The target is a homeodomain-like protein from Emiliania huxleyi.

Target sequence: KEWSPHEDELIRRGVEQLGCRWRVIAAQLPGRSDDAVRNRWSRLQDTAKSRTGGRDGGERSSWTRAEDDVIVQGVSELGHKWFEIARRLPGRTDHAIRNRW

Starting nanobody, numbered sequentially along the chain: EVQLQASGGGLVQPGGSLRLSCAASGIELLLYTMSWYRQAPGKQREVVATIRGNGITEYQDSVEGRFTISRDMAKNTVYLQMNSLKPEDTAVYFCNAQNIFKPGVQYWGQGTQVTVSS

All structures and binding outcomes here are predictions from modelled complexes, not measurements.

Step 1 makes Arg52→Gln + Asn54→Asp + Phe101→Leu in the nanobody and comes out behind the starting sequence in the prediction. CDR2 trades a positive charge for a negative one, and CDR3 loses an aromatic ring. The model places neither sequence reliably on the target, so contacts cannot explain the difference.

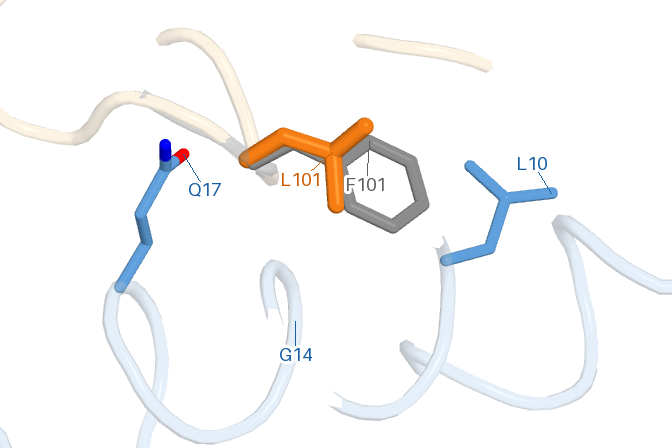
Phe101→Leu near target Leu10, Gly14 and Gln17, with the old side chain gray, the new one orange and target residues blue. Each close-up shows one of several predicted models, with close polar atoms joined by dashes; the text goes by what most predictions agree on, which may be fewer bonds.

Step 2, Asn54→Arg + Glu58→Ser + Phe101→Asn, also ranks worse than the start. Here CDR2 becomes more positive, and a small polar amide replaces the CDR3 ring. The binding mode remains uncertain.

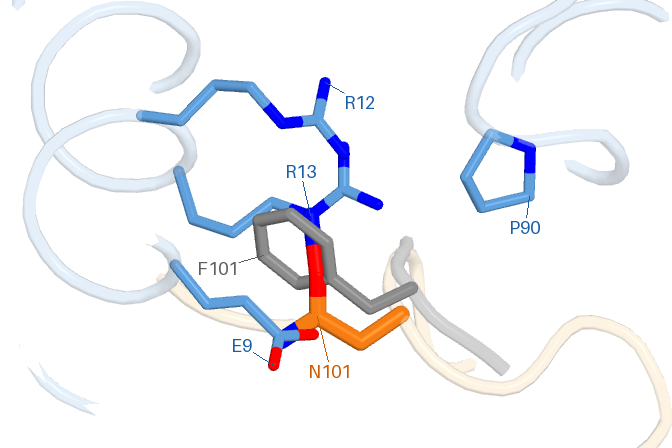
Phe101→Asn with target Glu9, Arg12, Arg13 and Pro90.

With Leu30→Ile + Gly53→Gln + Lys102→His in step 3, predicted affinity falls. The substitutions move a branch point in CDR1, add a side chain to CDR2 and remove most of a positive charge from CDR3. Without a dependable complex, their effects cannot be told apart.

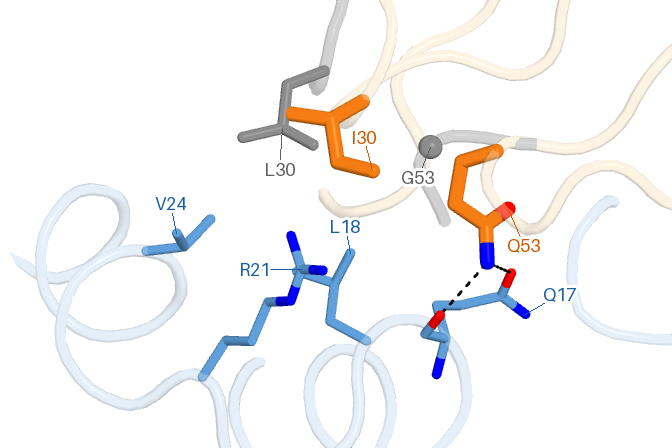
Leu30→Ile and Gly53→Gln with target Gln17, Leu18, Arg21 and Val24.

The step 4 variant, Asn54→Ser + Gln98→Tyr + Phe101→Leu, is less likely to bind than the start, by the model. It shortens a polar CDR2 side chain, and CDR3 gains one ring while losing another. Again no clear interface emerges.

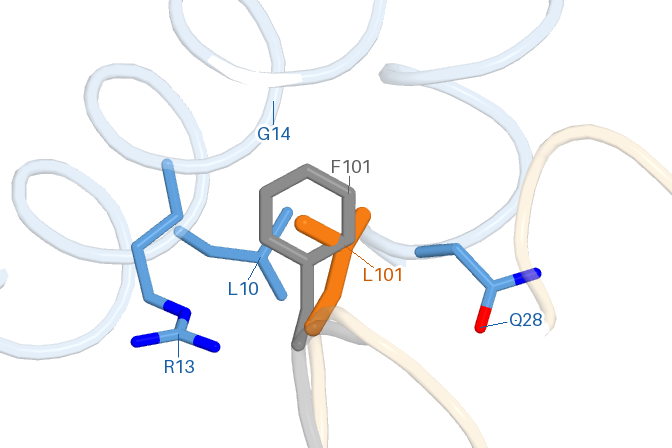
Phe101→Leu with target Leu10, Arg13, Gly14 and Gln28.

Step 5 introduces Leu30→Arg + Phe101→Tyr + Pro103→Tyr and ranks worse. A charge in CDR1 and two hydroxyl-bearing rings in CDR3 do not settle the nanobody on the target. The starting sequence remains the working design.

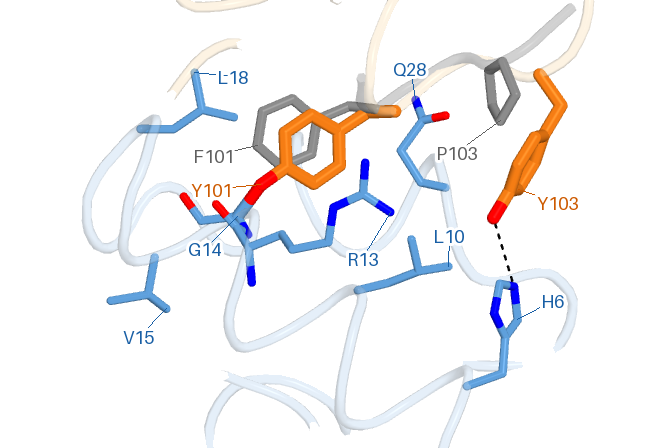
Phe101→Tyr and Pro103→Tyr with target His6, Leu10, Arg13, Gly14 and Leu18.

In step 6, Gln98→Arg + Asn99→Ala + Pro103→Ile, all in CDR3, comes out ahead in the prediction and becomes the working design. A defined complex now appears. The backbone of Ala99 hydrogen-bonds to target Arg13, and Ile103 lies against target Leu10 and Arg13, both helical residues. Arg98 has no persistent partner. Isoleucine plausibly suits the nonpolar surface offered by a leucine and an arginine's carbon stem, and removing proline frees the loop backbone, but no substitution can be credited individually.

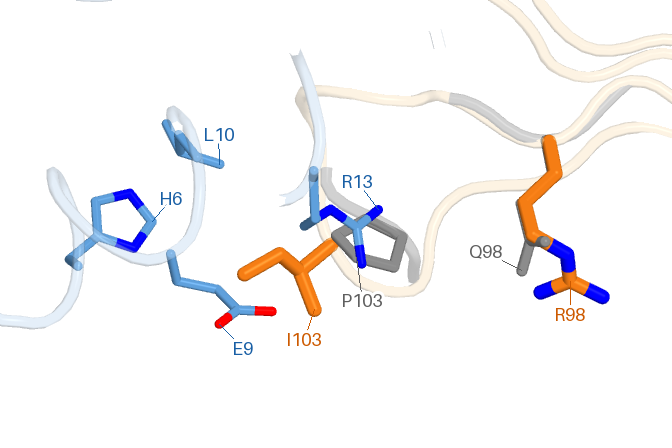
Pro103→Ile and Gln98→Arg with target His6, Glu9, Leu10 and Arg13.

Step 7, Thr33→Ser + Arg52→Lys, is predicted to bind more tightly still, and both substitutions are kept. In CDR2, Arg52 hydrogen-bonded to the backbone of target Glu16, whereas Lys52 forms a salt bridge with its side chain; both rest against target Gln17. In CDR1, Ser33 only grazes Gln17, giving up the hydrogen bond that threonine made. The nanobody also shifts, so that its Leu31 meets target Gln28 and its Gly53 backbone gains a hydrogen bond to Gln17. The charge pairing and new seating together seem to outweigh the lost bond.

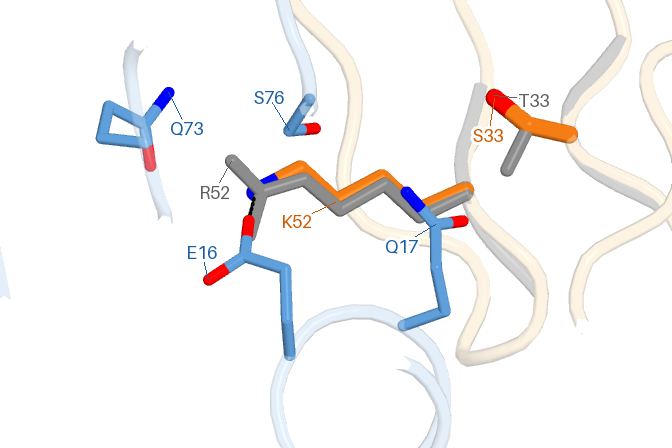
Arg52→Lys and Thr33→Ser with target Glu16 and Gln17.

Predicted affinity falls sharply in step 8, with Leu30→Ile + Asn54→Gly + Gln106→Val, and the complex is no longer well defined. In the working design, Leu30 contacts target Leu18 and Val24. Asn54 lies against target Gln17 and Leu18 and shares a main-chain hydrogen bond with Gln17, while Gln106 in CDR3 has no regular contact. Altered packing around Leu18 or a change in loop shape could be responsible.

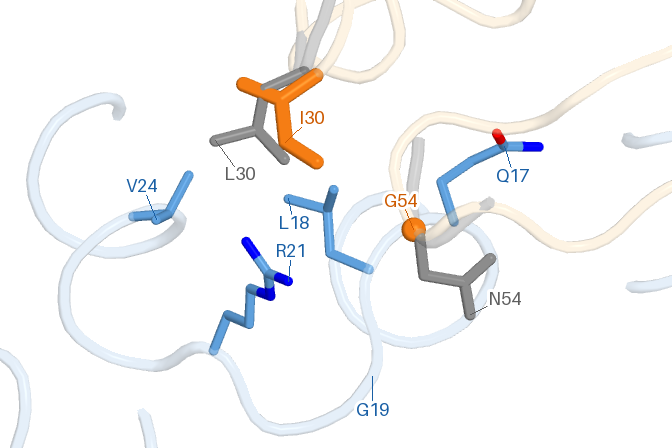
Leu30→Ile and Asn54→Gly with target Gln17, Leu18, Arg21 and Val24.

Step 9, Leu31→Arg + Ser33→Arg + Gly53→Asp, ranks far worse, and the model cannot place it with confidence. Leu31 had packed against target Gln28, Ser33 had brushed Gln17, and Gly53 had hydrogen-bonded to Gln17 through its backbone. Three charged side chains, two of them long, may be hard to accommodate where the loops approach the helix so closely.

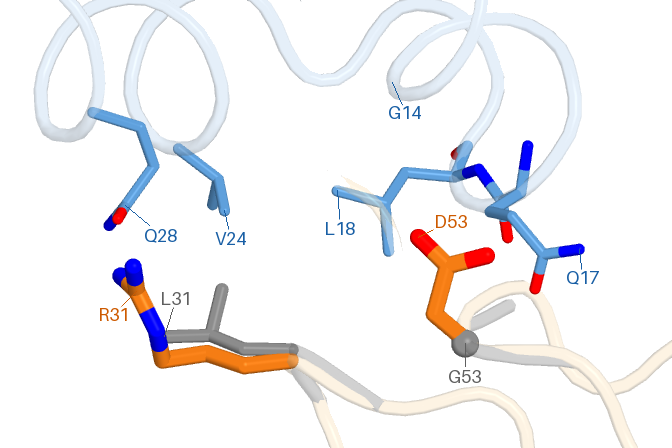
Gly53→Asp and Leu31→Arg with target Gly14, Gln17, Leu18, Val24 and Gln28.

The pair Leu30→Ile + Lys102→Gln in step 10 is predicted to bind more weakly than the working design. The complex persists in a shifted position, with Ile30 still against target Leu18 but no longer reaching Val24. Gln102, like the lysine before it, only skims target Arg13. The smaller hydrophobic contact may contribute, although the lost charge is not tested separately.

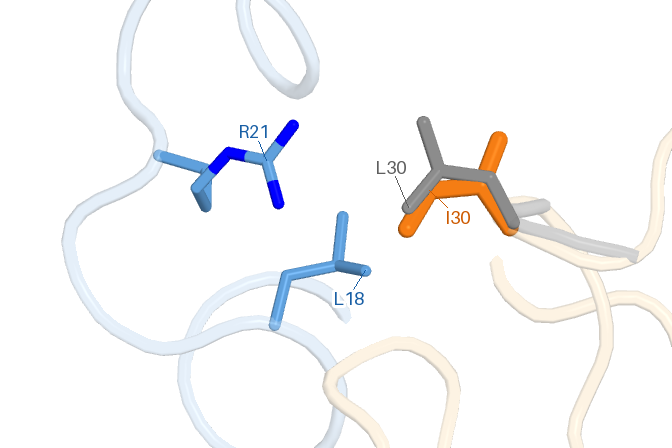
Leu30→Ile with target Leu18 and Arg21.

Step 11 applies Asn54→Gly + Gln106→Val and comes out far behind in the prediction, with no reliable placement. The collapse seen in step 8 therefore does not require Ile30. Glycine removes the side chain that lay on target Gln17 and Leu18, while the β-branched valine might alter CDR3 from outside the interface. Either could be at fault.

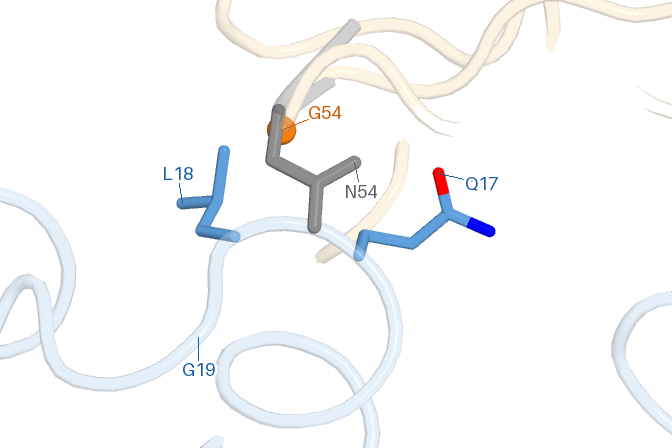
Asn54→Gly with target Gln17, Leu18 and Gly19.

In step 12, Asn54→Gly + Lys102→Gln + Gln106→Val is likewise much less likely to bind, by the model. Neutralizing nanobody residue 102, which sits at the fringe of the interface by target Arg13, does not restore a defined complex. Gly54 and Val106 have so far appeared only together, so their effects remain entangled.

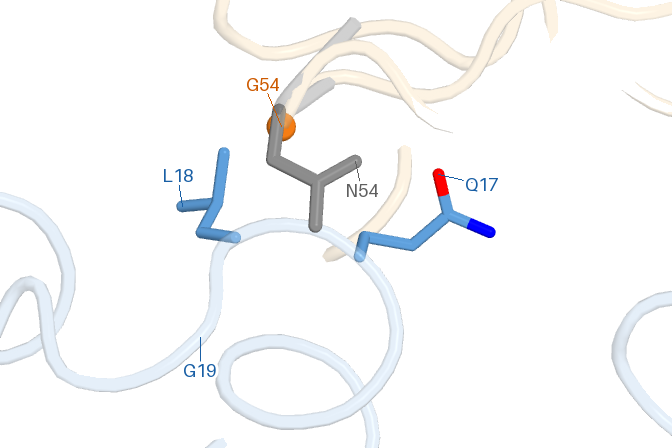
Asn54→Gly beside target Gln17, Leu18 and Gly19.

Step 13, Lys52→Arg + Glu58→Asp + Ile103→Leu, ranks far worse. The nanobody stays docked but moves, and Arg52 returns to the backbone of target Glu16 in place of the salt bridge. Neither acid at CDR2 position 58 makes a lasting contact. Leu103 keeps the isoleucine's contacts with target Glu9, Leu10 and Arg13 and adds His6, so broader contact does not guarantee a better prediction. The lost salt bridge is a plausible cause, consistent with step 7.

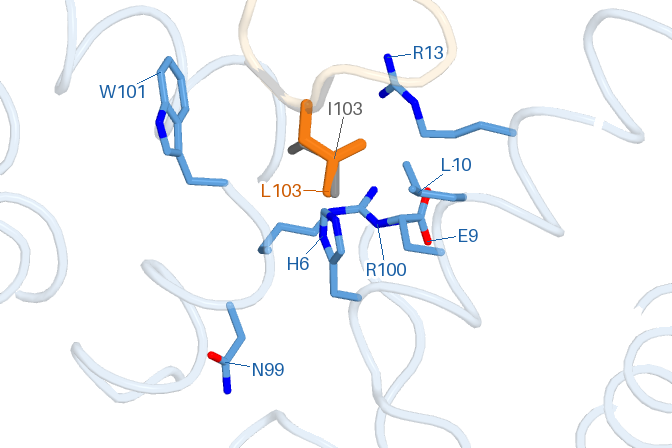
Ile103→Leu with target His6, Glu9, Leu10 and Arg13.

Restoring three starting residues in step 14, Lys52→Arg + Ala99→Asn + Ile103→Pro, lowers predicted affinity steeply and leaves the binding mode unresolved. The replaced residues had supplied the salt bridge to target Glu16, a backbone hydrogen bond to Arg13 and packing on Glu9, Leu10 and Arg13. Arg52 has already proved compatible with a defined complex, which casts suspicion on the CDR3 changes.

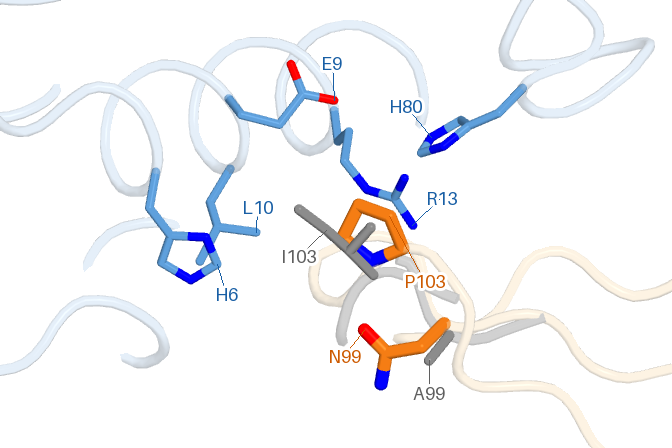
Ile103→Pro and Ala99→Asn with target His6, Glu9, Leu10 and Arg13.

The step 15 variant, Gly53→Leu + Ile100→Leu + Phe101→Met, is predicted to bind far more weakly, and its position becomes uncertain. In the working design, Ile100 covers target Arg13, Gln17 and Leu18, with a backbone hydrogen bond to Arg13. Phe101 spans target Leu10, Gly14, Leu18, Ile25 and Gln28. Because Gly14 has no side chain, it probably leaves a hollow that a flat ring fills better than flexible methionine. Leu53 may also crowd the backbone pairing with Gln17, so the loss cannot be localized.

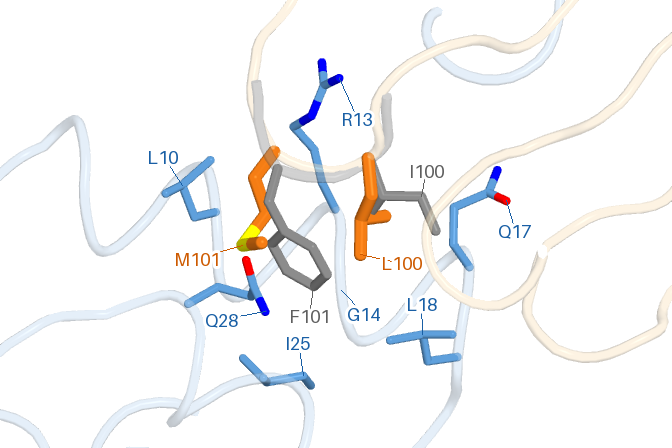
Phe101→Met and Ile100→Leu with target Leu10, Arg13, Gly14, Gln17, Leu18, Ile25 and Gln28.

Step 16, Ser33→Thr + Ile103→Pro, comes out far behind in the prediction and again lacks a trustworthy complex. Ser33 had only slight contact with target Gln17, and threonine was tolerated there in step 6. Proline is thus the likelier culprit, as it would shorten the reach toward target Glu9, Leu10 and Arg13 and constrain CDR3. No variant carrying Pro103 has docked convincingly.

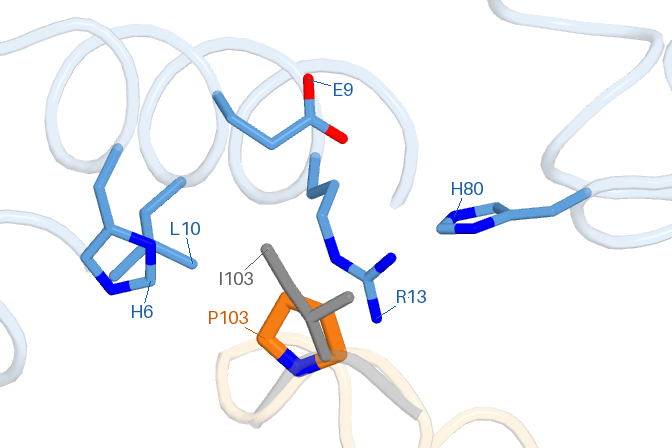
Ile103→Pro with target His6, Glu9, Leu10 and Arg13.

With Leu30→Ile + Tyr32→Asn + Asn54→Gly in step 17, predicted affinity rises, and this variant becomes the working design. The nanobody shifts, and Gly54 gives up the asparagine's packing but keeps the main-chain bond to target Gln17. Its backbone also gains a hydrogen bond to Arg21, in a target loop, perhaps helped by glycine's flexibility. Ile30 only lightly contacts target Leu18, Arg21 and Val24, and neither residue at CDR1 position 32 engages the target steadily.

Ile30 and Gly54 were both present in step 8, so their effect depends on context. That variant carried Val106 and retained Tyr32. Valine may have been harmful, or Asn32 may help indirectly; the contacts do not distinguish these readings.

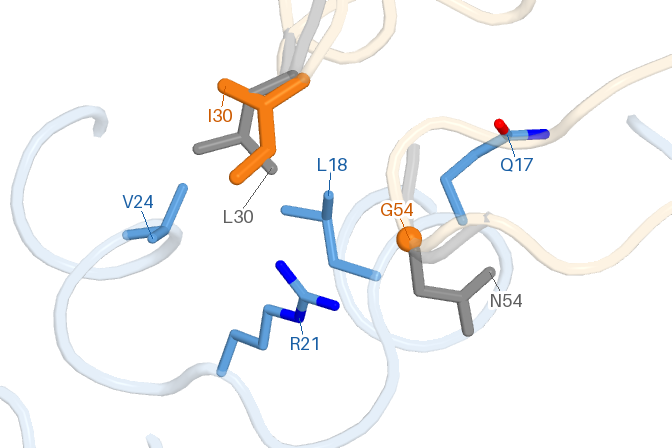
Asn54→Gly and Leu30→Ile with target Gln17, Leu18, Arg21 and Val24.

Step 18 changes CDR2 with Thr50→Asn + Lys52→Thr + Gly53→Lys and ranks far worse, with no dependable docking. Thr50 had no consistent contact, but threonine at 52 cannot replace the lysine's salt bridge to target Glu16. Moving the charge to position 53 puts a long side chain where the backbone bonds to target Gln17. Every replacement of Gly53 has accompanied a poorer prediction, though always alongside other substitutions.

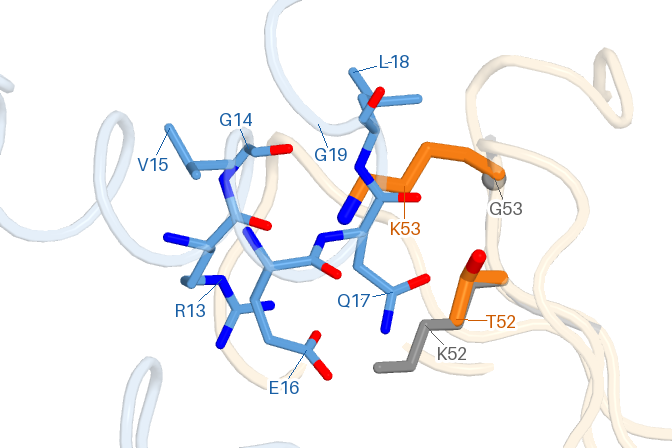
Gly53→Lys and Lys52→Thr with target Arg13, Glu16, Gln17 and Leu18.

In step 19, the CDR1 set Ile30→Val + Ser33→Leu + Ser35→Arg is less likely to bind than the working design, by the model. The shorter Val30 loses the light contact with target Val24, Leu33 presses more fully on target Gln17, and position 35 still finds no stable partner. As the nanobody moves, its Gly53 loses one hydrogen bond to Gln17, while its Glu58 leaves an unfavorable position near target Glu16. The bulkier Leu33 may displace CDR2, at a cost that the extra packing and relieved repulsion do not repay.

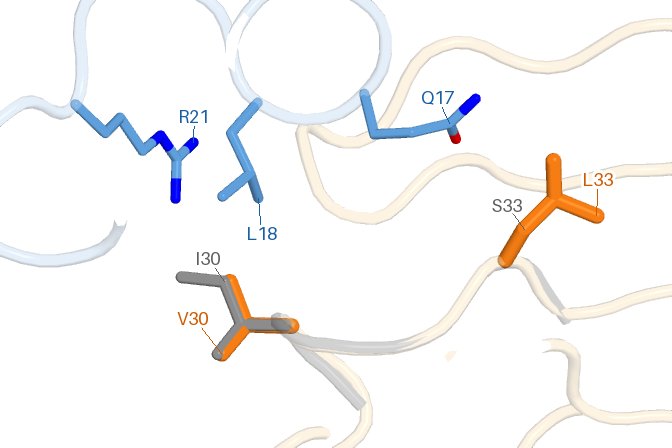
Ile30→Val and Ser33→Leu with target Gln17, Leu18 and Arg21.

The best design overall is that of step 17, which combines Leu30→Ile + Tyr32→Asn + Thr33→Ser + Arg52→Lys + Asn54→Gly + Gln98→Arg + Asn99→Ala + Pro103→Ile. It comes out far ahead of the start in the prediction, although its modelled interface is only moderately confident.

Final sequence: EVQLQASGGGLVQPGGSLRLSCAASGIELILNSMSWYRQAPGKQREVVATIKGGGITEYQDSVEGRFTISRDMAKNTVYLQMNSLKPEDTAVYFCNARAIFKIGVQYWGQGTQVTVSS

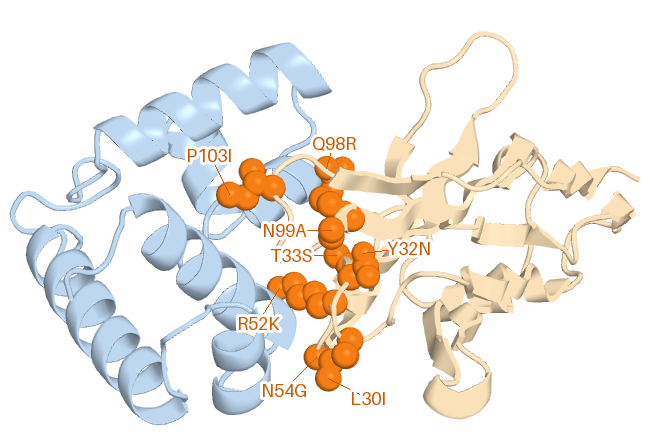
The whole final complex, with the target pale blue, the nanobody pale orange and side chains that differ from the start as orange spheres.

Against this target, the predictions favor a hydrophobic CDR3 laid across a mostly helical surface. Nanobody Phe101 supplies an aromatic ring over target Leu10, Gly14, Leu18, Ile25 and Gln28, flanked by branched aliphatic residues: Ile100 on Arg13, Gln17 and Leu18, and Ile103 on Leu10 and Arg13. The backbones of Ala99 and Ile100 hold target Arg13. In CDR2, the model favors Lys52 paired with target Glu16, followed by glycines whose backbones bond to Gln17 and, at position 54, to Arg21. CDR1 contributes Leu31 against target Gln28 and fares best with a small residue at 33.

The predictions disfavor proline at nanobody position 103, added bulk at 53, replacement of Lys52 or Phe101, and Val106 combined with Gly54. Nanobody Glu58 remains near the like charge of target Glu16, and the benefit of removing it alone is untested. Because every step changes several residues, these preferences are inferences from combinations.